# Fitting a minibinder to a metallo-hydrolase, swap by swap

How can a small protein cover a surface that is oily in one place and polar right beside it? This site on an MBL fold metallo-hydrolase from Bacillota posed that problem, with strands rich in leucine, isoleucine and valine next to loops carrying histidines and aspartates. Burying hydrocarbon generally pays, while burying a polar group without a partner costs energy.

Target sequence: MGLTKLTDNICFLPHEPERDRPMLAYVQGEKYSLAIDAGYSASHVKDFYEALIANNFGEPDFTVITHWHYDHTFGLHAVKGVSIAHKKTNLFLKEQQDKARDKTYIDLLKKDDIHFAKEYAQRNELNIVMSDLEFVGDITLNSIGHLDSTAEQN

Starting 76-residue binder: SEKLITKEEFKETAEKSGSKYAKYFLDQLEKHGGDEVSLADFISIILNAADDIMEDGDPDDEFHLIILQIFALFVN

This is the structural model for those sequences.
Amino acid sequence: MGLTKLTDNICFLPHEPERDRPMLAYVQGEKYSLAIDAGYSASHVKDFYEALIANNFGEPDFTVITHWHYDHTFGLHAVKGVSIAHKKTNLFLKEQQDKARDKTYIDLLKKDDIHFAKEYAQRNELNIVMSDLEFVGDITLNSIGHLDSTAEQN
Amino acid sequence: SEKLITKEEFKETAEKSGSKYAKYFLDQLEKHGGDEVSLADFISIILNAADDIMEDGDPDDEFHLIILQIFALFVN
């Protein structure tokens, strides 16, 4: 499945329904590029980045994570640049990171979701991480604005 | 330093999208102060819209597509 271009600056790697892999979207700004979601696995991110490079786009400078579902987030450890997610998403990911320390939990996920089992049957490392920057109601982006993660520490 | 779009451009694009997710973006846009939307504002709108969508169900590809349609305003 190759990259679909909507404009010279906007494209996506299509949804793969037989793998339950969601669409991964990309926008090339004037200075920086932005991706939407981190996908199912490192393999999913790799396929996305290879498609971007093959079409003369760069690896994303920023990746925005829309929500917590693991087919949108479990590729996050393989994402380049700076990732951004809502606090609620990161709370869920932290819980999943803690649960995944127990291999029986991973086996349960594979039992309950055939697409998860297929995605992680190969050499995909399950490494659940949170985003680099966390949204709690306000952020500033350096792609077209300035990111200031220090605001979250107050 | 970044391109701004108007609330009216945003609203027109969301309404013309035909997306079932347009209402979530329009609701968040209505809460936005001022007549202009920066990219940072739009990312806040995306994240808050996604949070609201999750209360009603699981987002599908149409959510990504409406995001891209609105992003087109910032890159043209």

Every structure and binding effect here was predicted by computer, not measured.

The binder met the target mainly through helices 3 and 4 and the loop between them. Each mutant was built from, and compared with, the best design so far, called the working design.

## Mutant 1: E2L and F63N

Summary for E2L with F63N: a predicted setback. Binder E2 sat in a loop with no lasting target contact, while F63 in helix 4 rested against target T66. The mutant could not be placed reliably, so its contacts were unknown. Trading an interface ring for a small polar amide seemed the likelier cause, and neither swap was kept.

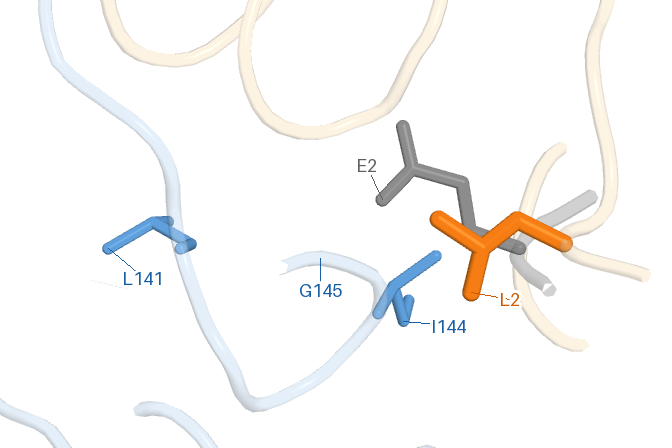
E2L overlaid on the earlier pose near target L141, I144 and G145, with the old side chain gray, the new one orange and target residues blue. Each close-up shows one of several predicted models, with close polar atoms joined by dashes; the text follows the consensus of the predictions, so the two can differ.

## Mutant 2: D51E and M54F

The computed guess was that D51E with M54F greatly weakened binding. In helix 3, binder D51 had formed a salt bridge with target K88, and M54 had lain against target H67, W68 and H69. No trustworthy pose emerged afterward. Glutamate keeps the charge but reaches farther, and phenylalanine is stiffer than methionine, so either could have spoiled the fit. Both were dropped.

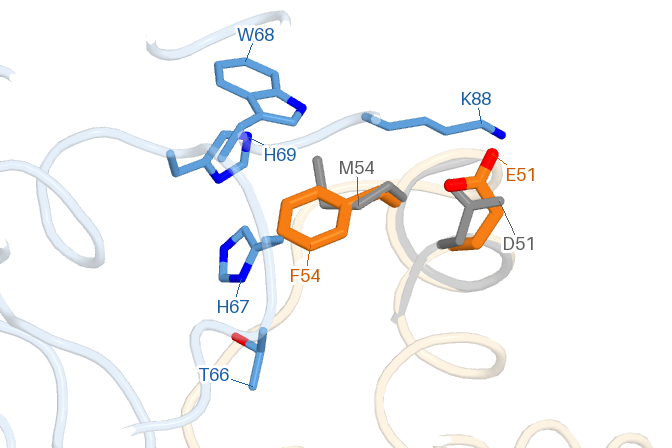
D51E and M54F overlaid on the earlier pose, with target H67, W68, H69 and K88.

## Mutant 3: L68A and F71Q

If edited by L68A and F71Q, the binder was expected to bind far less strongly. These helix 4 residues had covered a greasy patch, L68 touching target L6, I10, F12 and A25, and F71 touching target V27 and L34. Shrinking one and making the other polar probably left that patch poorly covered, though the new pose was uncertain. The working design stood.

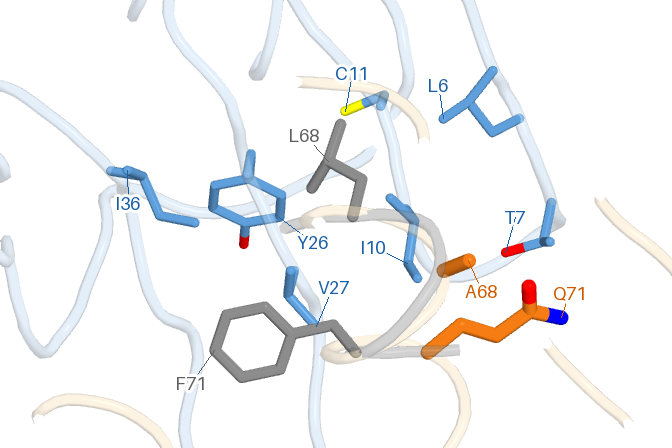
L68A and F71Q with target L6, I10, V27 and I36.

## Mutant 4: E2D and K3L

Once E2D and K3L were made, the predicted interaction stayed about the same. Neither of these binder loop positions held a steady contact with the target before or after, which plausibly explained the indifference. The swaps were not carried forward.

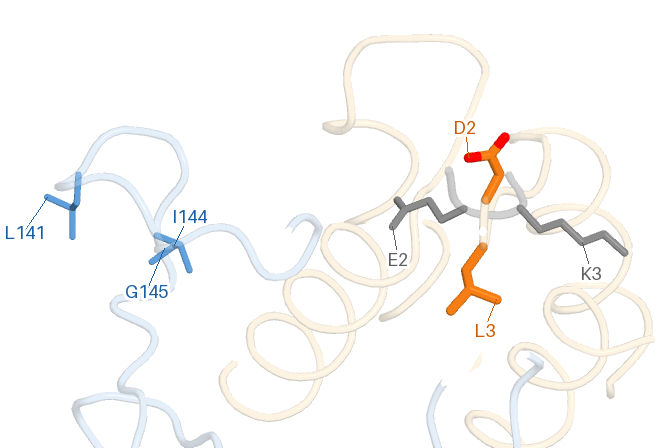
E2D and K3L with target L141, I144 and G145.

## Mutant 5: G34D and A40L

Summary for G34D with A40L: a large predicted improvement. Binder loop position 34 had no steady target contact in either form. In helix 3, A40 had grazed target L141, and the longer leucine grazed both I139 and L141. Binder F71 also picked up target I36.

Extra hydrophobic coverage may have helped, but such light contacts did not fully explain the gain, and neither swap was tested alone. Both entered the working design.

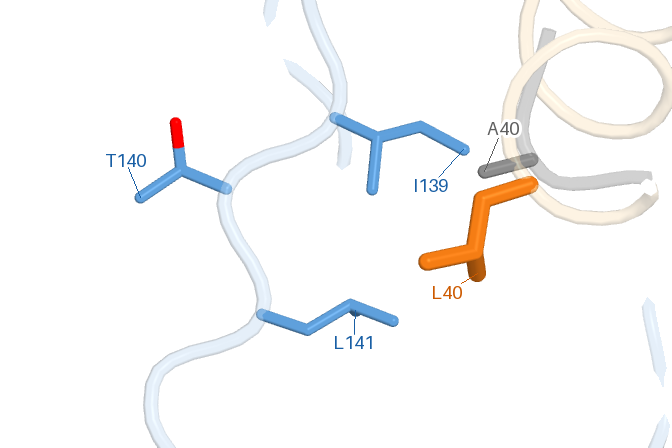
A40L with target I139, T140 and L141.

## Mutant 6: L47N and F71Y

The modelled guess was that L47N with F71Y sharply weakened binding. In helix 3, binder position 47 kept target F135 but lost V64. In helix 4, tyrosine kept target V27 and L34 but lost I36. Several neighboring helix 3 contacts also shifted. Both swaps brought polar groups onto hydrophobic surface, where shedding water was probably costly. They were discarded.

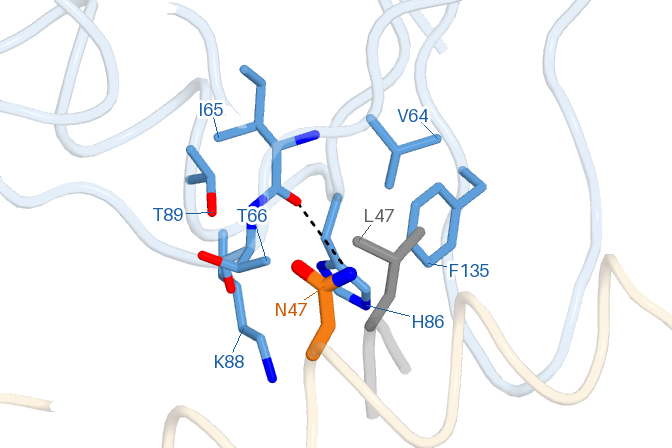
L47N with target V64, T66, H86 and F135.

## Mutant 7: D51P and A72E

If given D51P and A72E, the binder was predicted to hold the target much less strongly, and in a different pose. Binder P51 touched target H86 and made a backbone hydrogen bond with K88, but the salt bridge was gone. E72 lost alanine's faint contact with target I10. Proline may have distorted helix 3, and glutamate may have been unwelcome near the oily strands. Neither was retained.

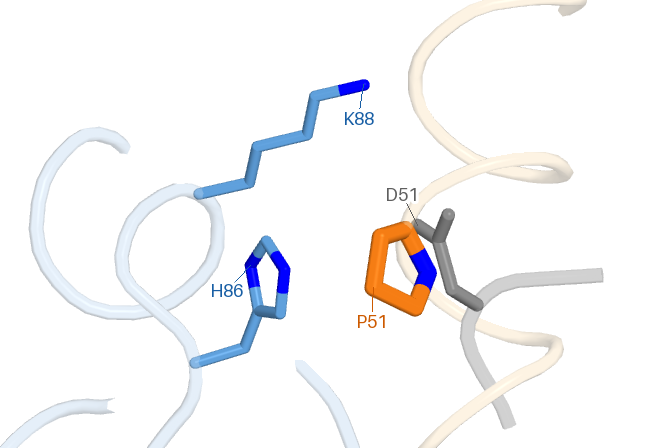
D51P with target H86 and K88.

## Mutant 8: L65E and L68I

Once L65E and L68I were made, the modelled interaction was badly undermined. In helix 4, binder L65 had leaned on target M23, and L68 on target L6, I10 and A25. The mutant had no dependable pose. A charge at a hydrophobic contact was one plausible cause, and isoleucine's branching close to the backbone was another. The pair was set aside.

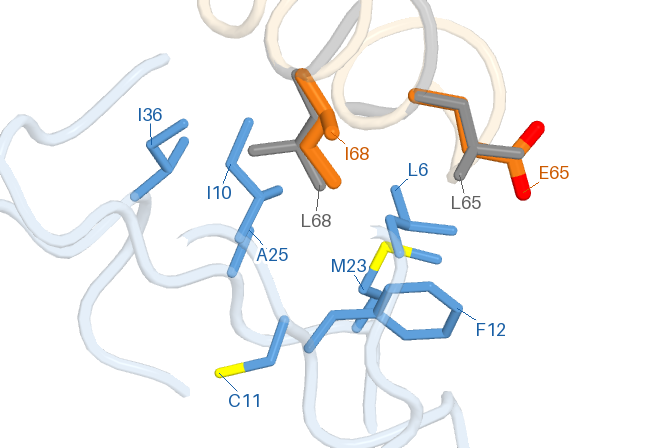
L65E and L68I overlaid on the earlier pose, with target L6, I10, M23 and A25.

## Mutant 9: D61Q and I67D

Summary for D61Q with I67D: a major predicted setback. In helix 4, binder D61 had hydrogen-bonded to target H15 and touched M23, while I67 had rested on target I36. The new contacts could not be resolved. Glutamine can still form hydrogen bonds, so suspicion fell more on placing a carboxylate against the target's isoleucine. The working design was unchanged.

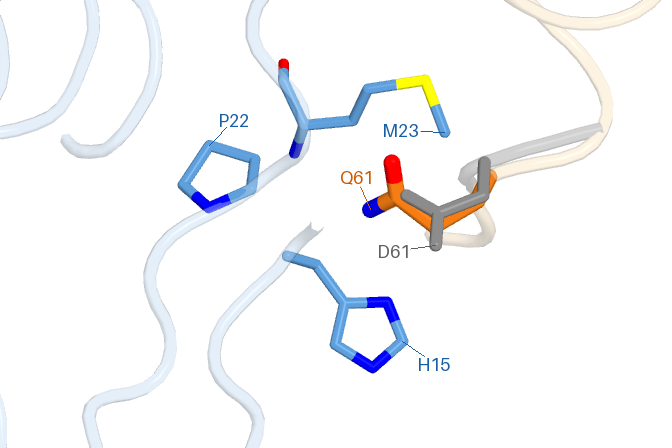
D61Q overlaid on the earlier pose, with target H15, P22 and M23.

## Mutant 10: S44I and N48W

The computed guess was that S44I with N48W weakened binding substantially. In helix 3, binder position 44 kept target F135 but lost I139, while position 48 kept target F135 and added G137. Binder F71 also slipped off target I36. Two bulkier side chains may have crowded the helix against the target's ring, outweighing their added hydrophobicity. Both were rejected.

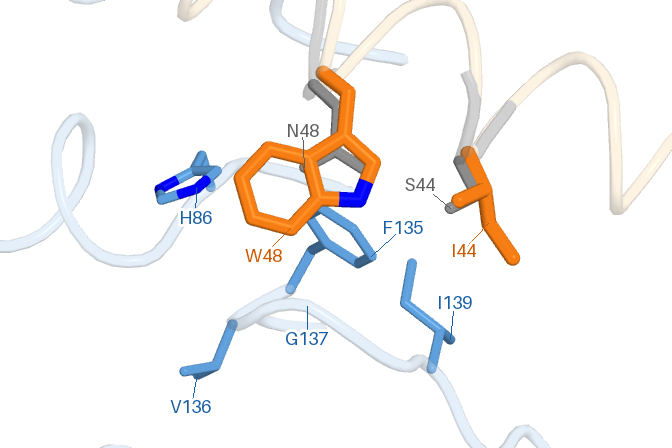
S44I and N48W with target F135, G137 and I139.

## Mutant 11: L47F and I67L

If edited by L47F and I67L, the binder was expected to bind more strongly. At binder position 47, phenylalanine kept target F135, gave up V64 and reached H86 and K88. L67 touched target I36, as isoleucine had.

Nearby, binder I43 traded target L34 for F135, I46 gained target T66, and binder S44 and N48 left target F135. The same shifts had appeared in mutant 6, so they were unlikely to explain the gain alone. An aromatic ring may have suited the target's two rings and lysine stem, although the swaps were not separated. Both joined the working design.

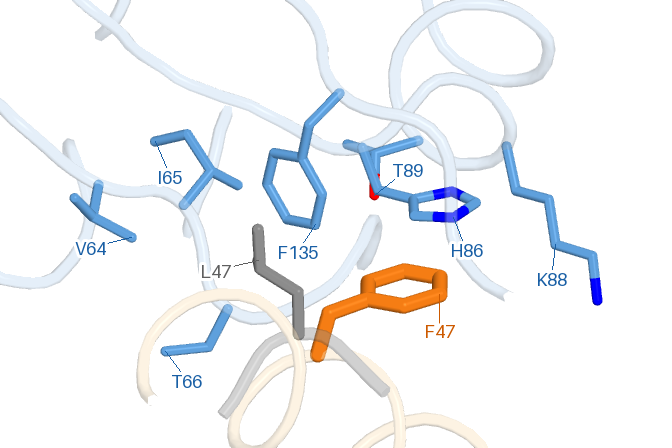
L47F with target V64, H86, K88 and F135.

## Mutant 12: I46L and A72F

Once I46L and A72F were made, the predicted interaction was severely undermined. Binder I46 in helix 3 had sat against target T66, and A72 in helix 4 had only brushed target I10. No reliable pose was found. There may have been too little room for a ring at position 72, though reshaping position 46 could also have hurt. Neither swap survived.

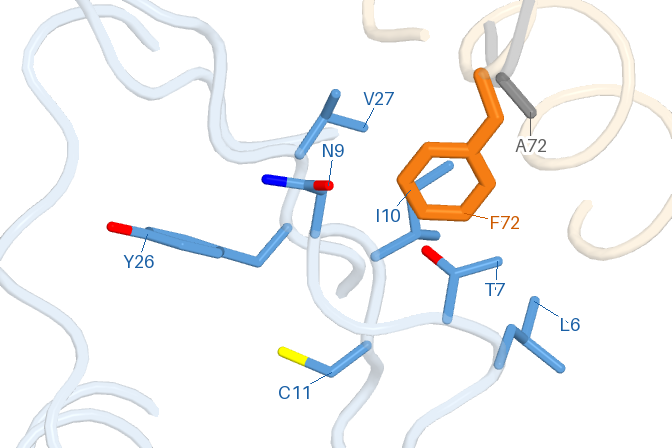
A72F overlaid on the earlier pose, with target L6, N9, I10 and V27.

## Mutant 13: D61M and F63T

Summary for D61M with F63T: a large computed setback. Methionine lacked the carboxylate that binder D61 had offered target H15, and threonine lacked the ring that F63 had laid on target T66. The mutant's placement was uncertain, and it was dropped. As in mutant 1, a small polar residue at position 63 accompanied a loss, hinting that the ring mattered.

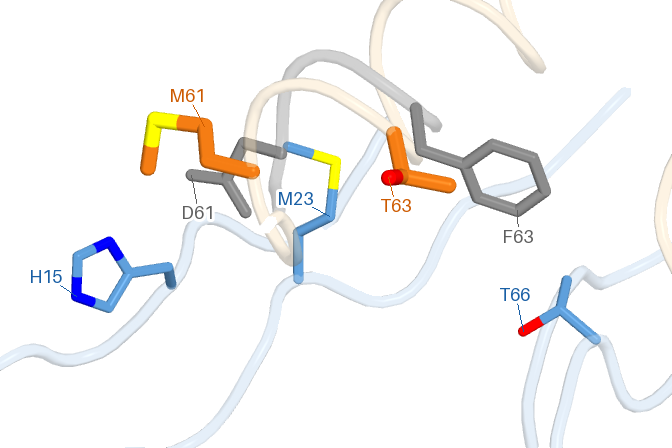
D61M and F63T with target H15, M23 and T66.

## Mutant 14: H64I and F71M

The modelled guess was that H64I with F71M strengthened binding. In helix 4, binder position 64 stayed on target M23 but gave up its hydrogen bond to target D37. M71 kept only target V27, where phenylalanine had also reached L34 and I36.

These contacts did not explain the improvement. Perhaps isoleucine was cheaper to bury than histidine, or flexible methionine let the helix settle. Both swaps passed into the working design.

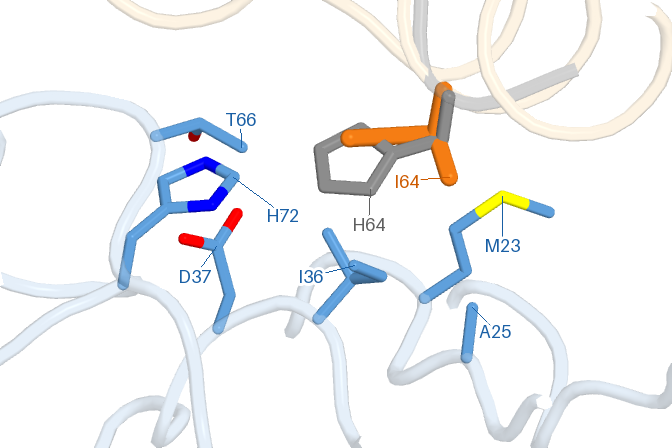
H64I with target M23, I36 and D37.

## Mutant 15: E2D and L65P

If given E2D and L65P, the binder was predicted to bind far less strongly. Binder E2 had no steady partner, whereas L65 had nestled against target F12 and M23. The mutant yielded no credible pose. Since E2D had been tolerated in mutant 4, proline was the likely culprit, removing leucine's bulk and a backbone hydrogen bond donor from helix 4. The working design stayed as it was.

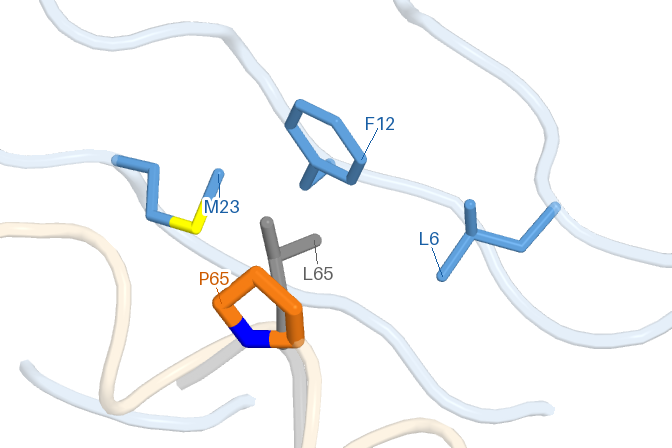
L65P overlaid on the earlier pose, with target L6, F12 and M23.

## Mutant 16: D61W and I64M

Once D61W and I64M were made, the computed interaction was roughly preserved. Binder W61 lay against target H15, without aspartate's hydrogen bond or its contact with target M23. M64 kept target M23 and added I36.

Elsewhere, binder D58 gained a hydrogen bond to target H69, V75 reached target N9, and I43 lost target I139. Gains and losses may have cancelled, and the hydrogen bond at position 61 appeared replaceable. The swaps were not adopted.

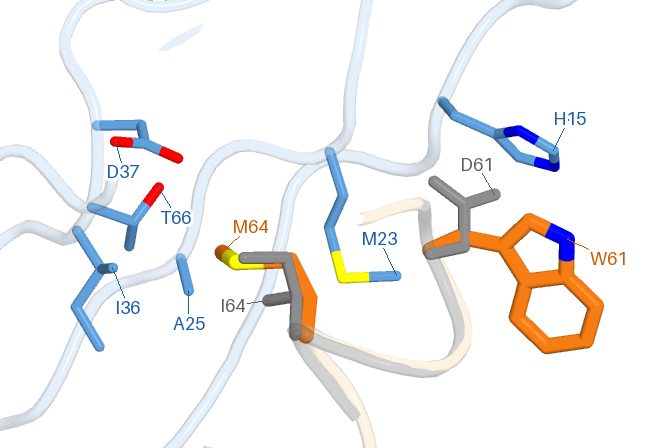
D61W and I64M with target H15, M23 and I36.

## Mutant 17: L68V and A72G

Summary for L68V with A72G: a steep predicted setback. Binder V68 kept target I10 and found V27, but lost L6 and A25. G72 still only skimmed target I10. Helix 3 contacts also rearranged, with binder S44 losing its hydrogen bond to the backbone of target G137. Valine's shorter reach and glycine's tendency to loosen helices were both plausible causes. Neither was kept.

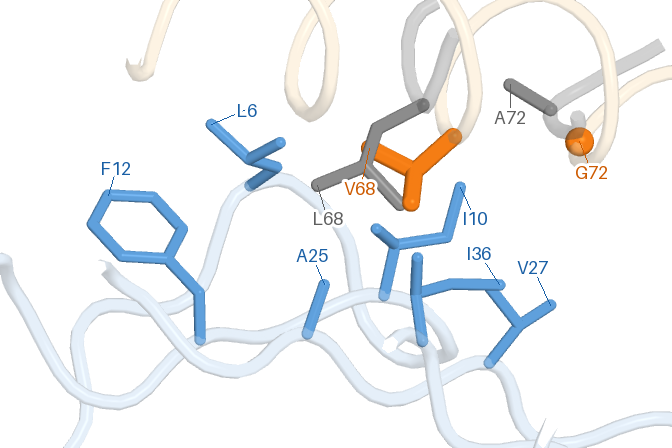
L68V and A72G with target L6, I10, A25 and V27.

## Mutant 18: L40F and I43E

The computed guess was that L40F with I43E weakened binding. In helix 3, binder L40 had by now settled against target I139 and L141, whereas phenylalanine merely grazed target F135. Binder I43 had touched target V64, F135 and I139, and glutamate kept only V64. Poorer coverage of this hydrophobic patch probably explained the loss, and both swaps were dropped.

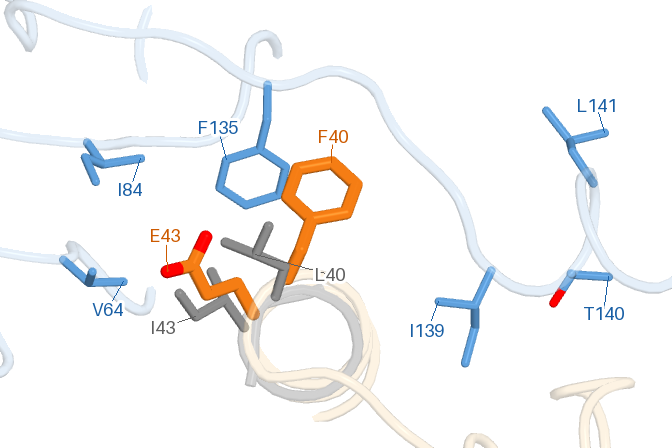
L40F and I43E with target V64, F135, I139 and L141.

## What this target wanted

The best design was mutant 14, which carried G34D, A40L, L47F, H64I, I67L and F71M. It had a confidently modelled interface and was predicted to bind far better than the start.

Final sequence: SEKLITKEEFKETAEKSGSKYAKYFLDQLEKHGDDEVSLLDFISIIFNAADDIMEDGDPDDEFILILLQIMALFVN

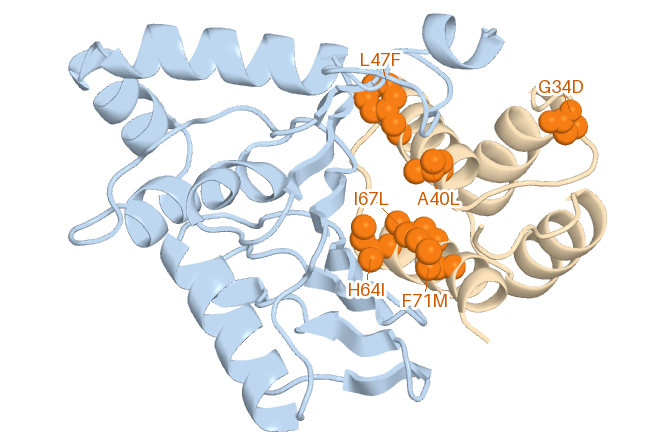
The final complex, with the target pale blue, the binder pale orange and side chains that differ from the start as orange spheres.

The predictions favored two helices with closely fitted hydrophobic faces. On helix 3, that meant aliphatic L40 and I43 over target V64, F135, I139 and L141, and aromatic F47 beside target H86, K88 and F135. On helix 4, it meant a ring at position 63 against target T66, with nonpolar I64, L65, L67, L68 and M71 across the target's strands and M23. Every mutant that replaced binder L68 fared far worse, though always alongside another swap.

The favored design also kept polar links from binder D51 to target K88, from S44 to the backbone of target G137, and from D61 to target H15, the last apparently negotiable.

Because swaps came in pairs, the warnings remained inferences. The predictions disfavored polar or charged side chains at binder positions 43, 47, 63, 65, 67 and 71, added bulk at 44, 48 and 72, and proline or glycine within the binding helices.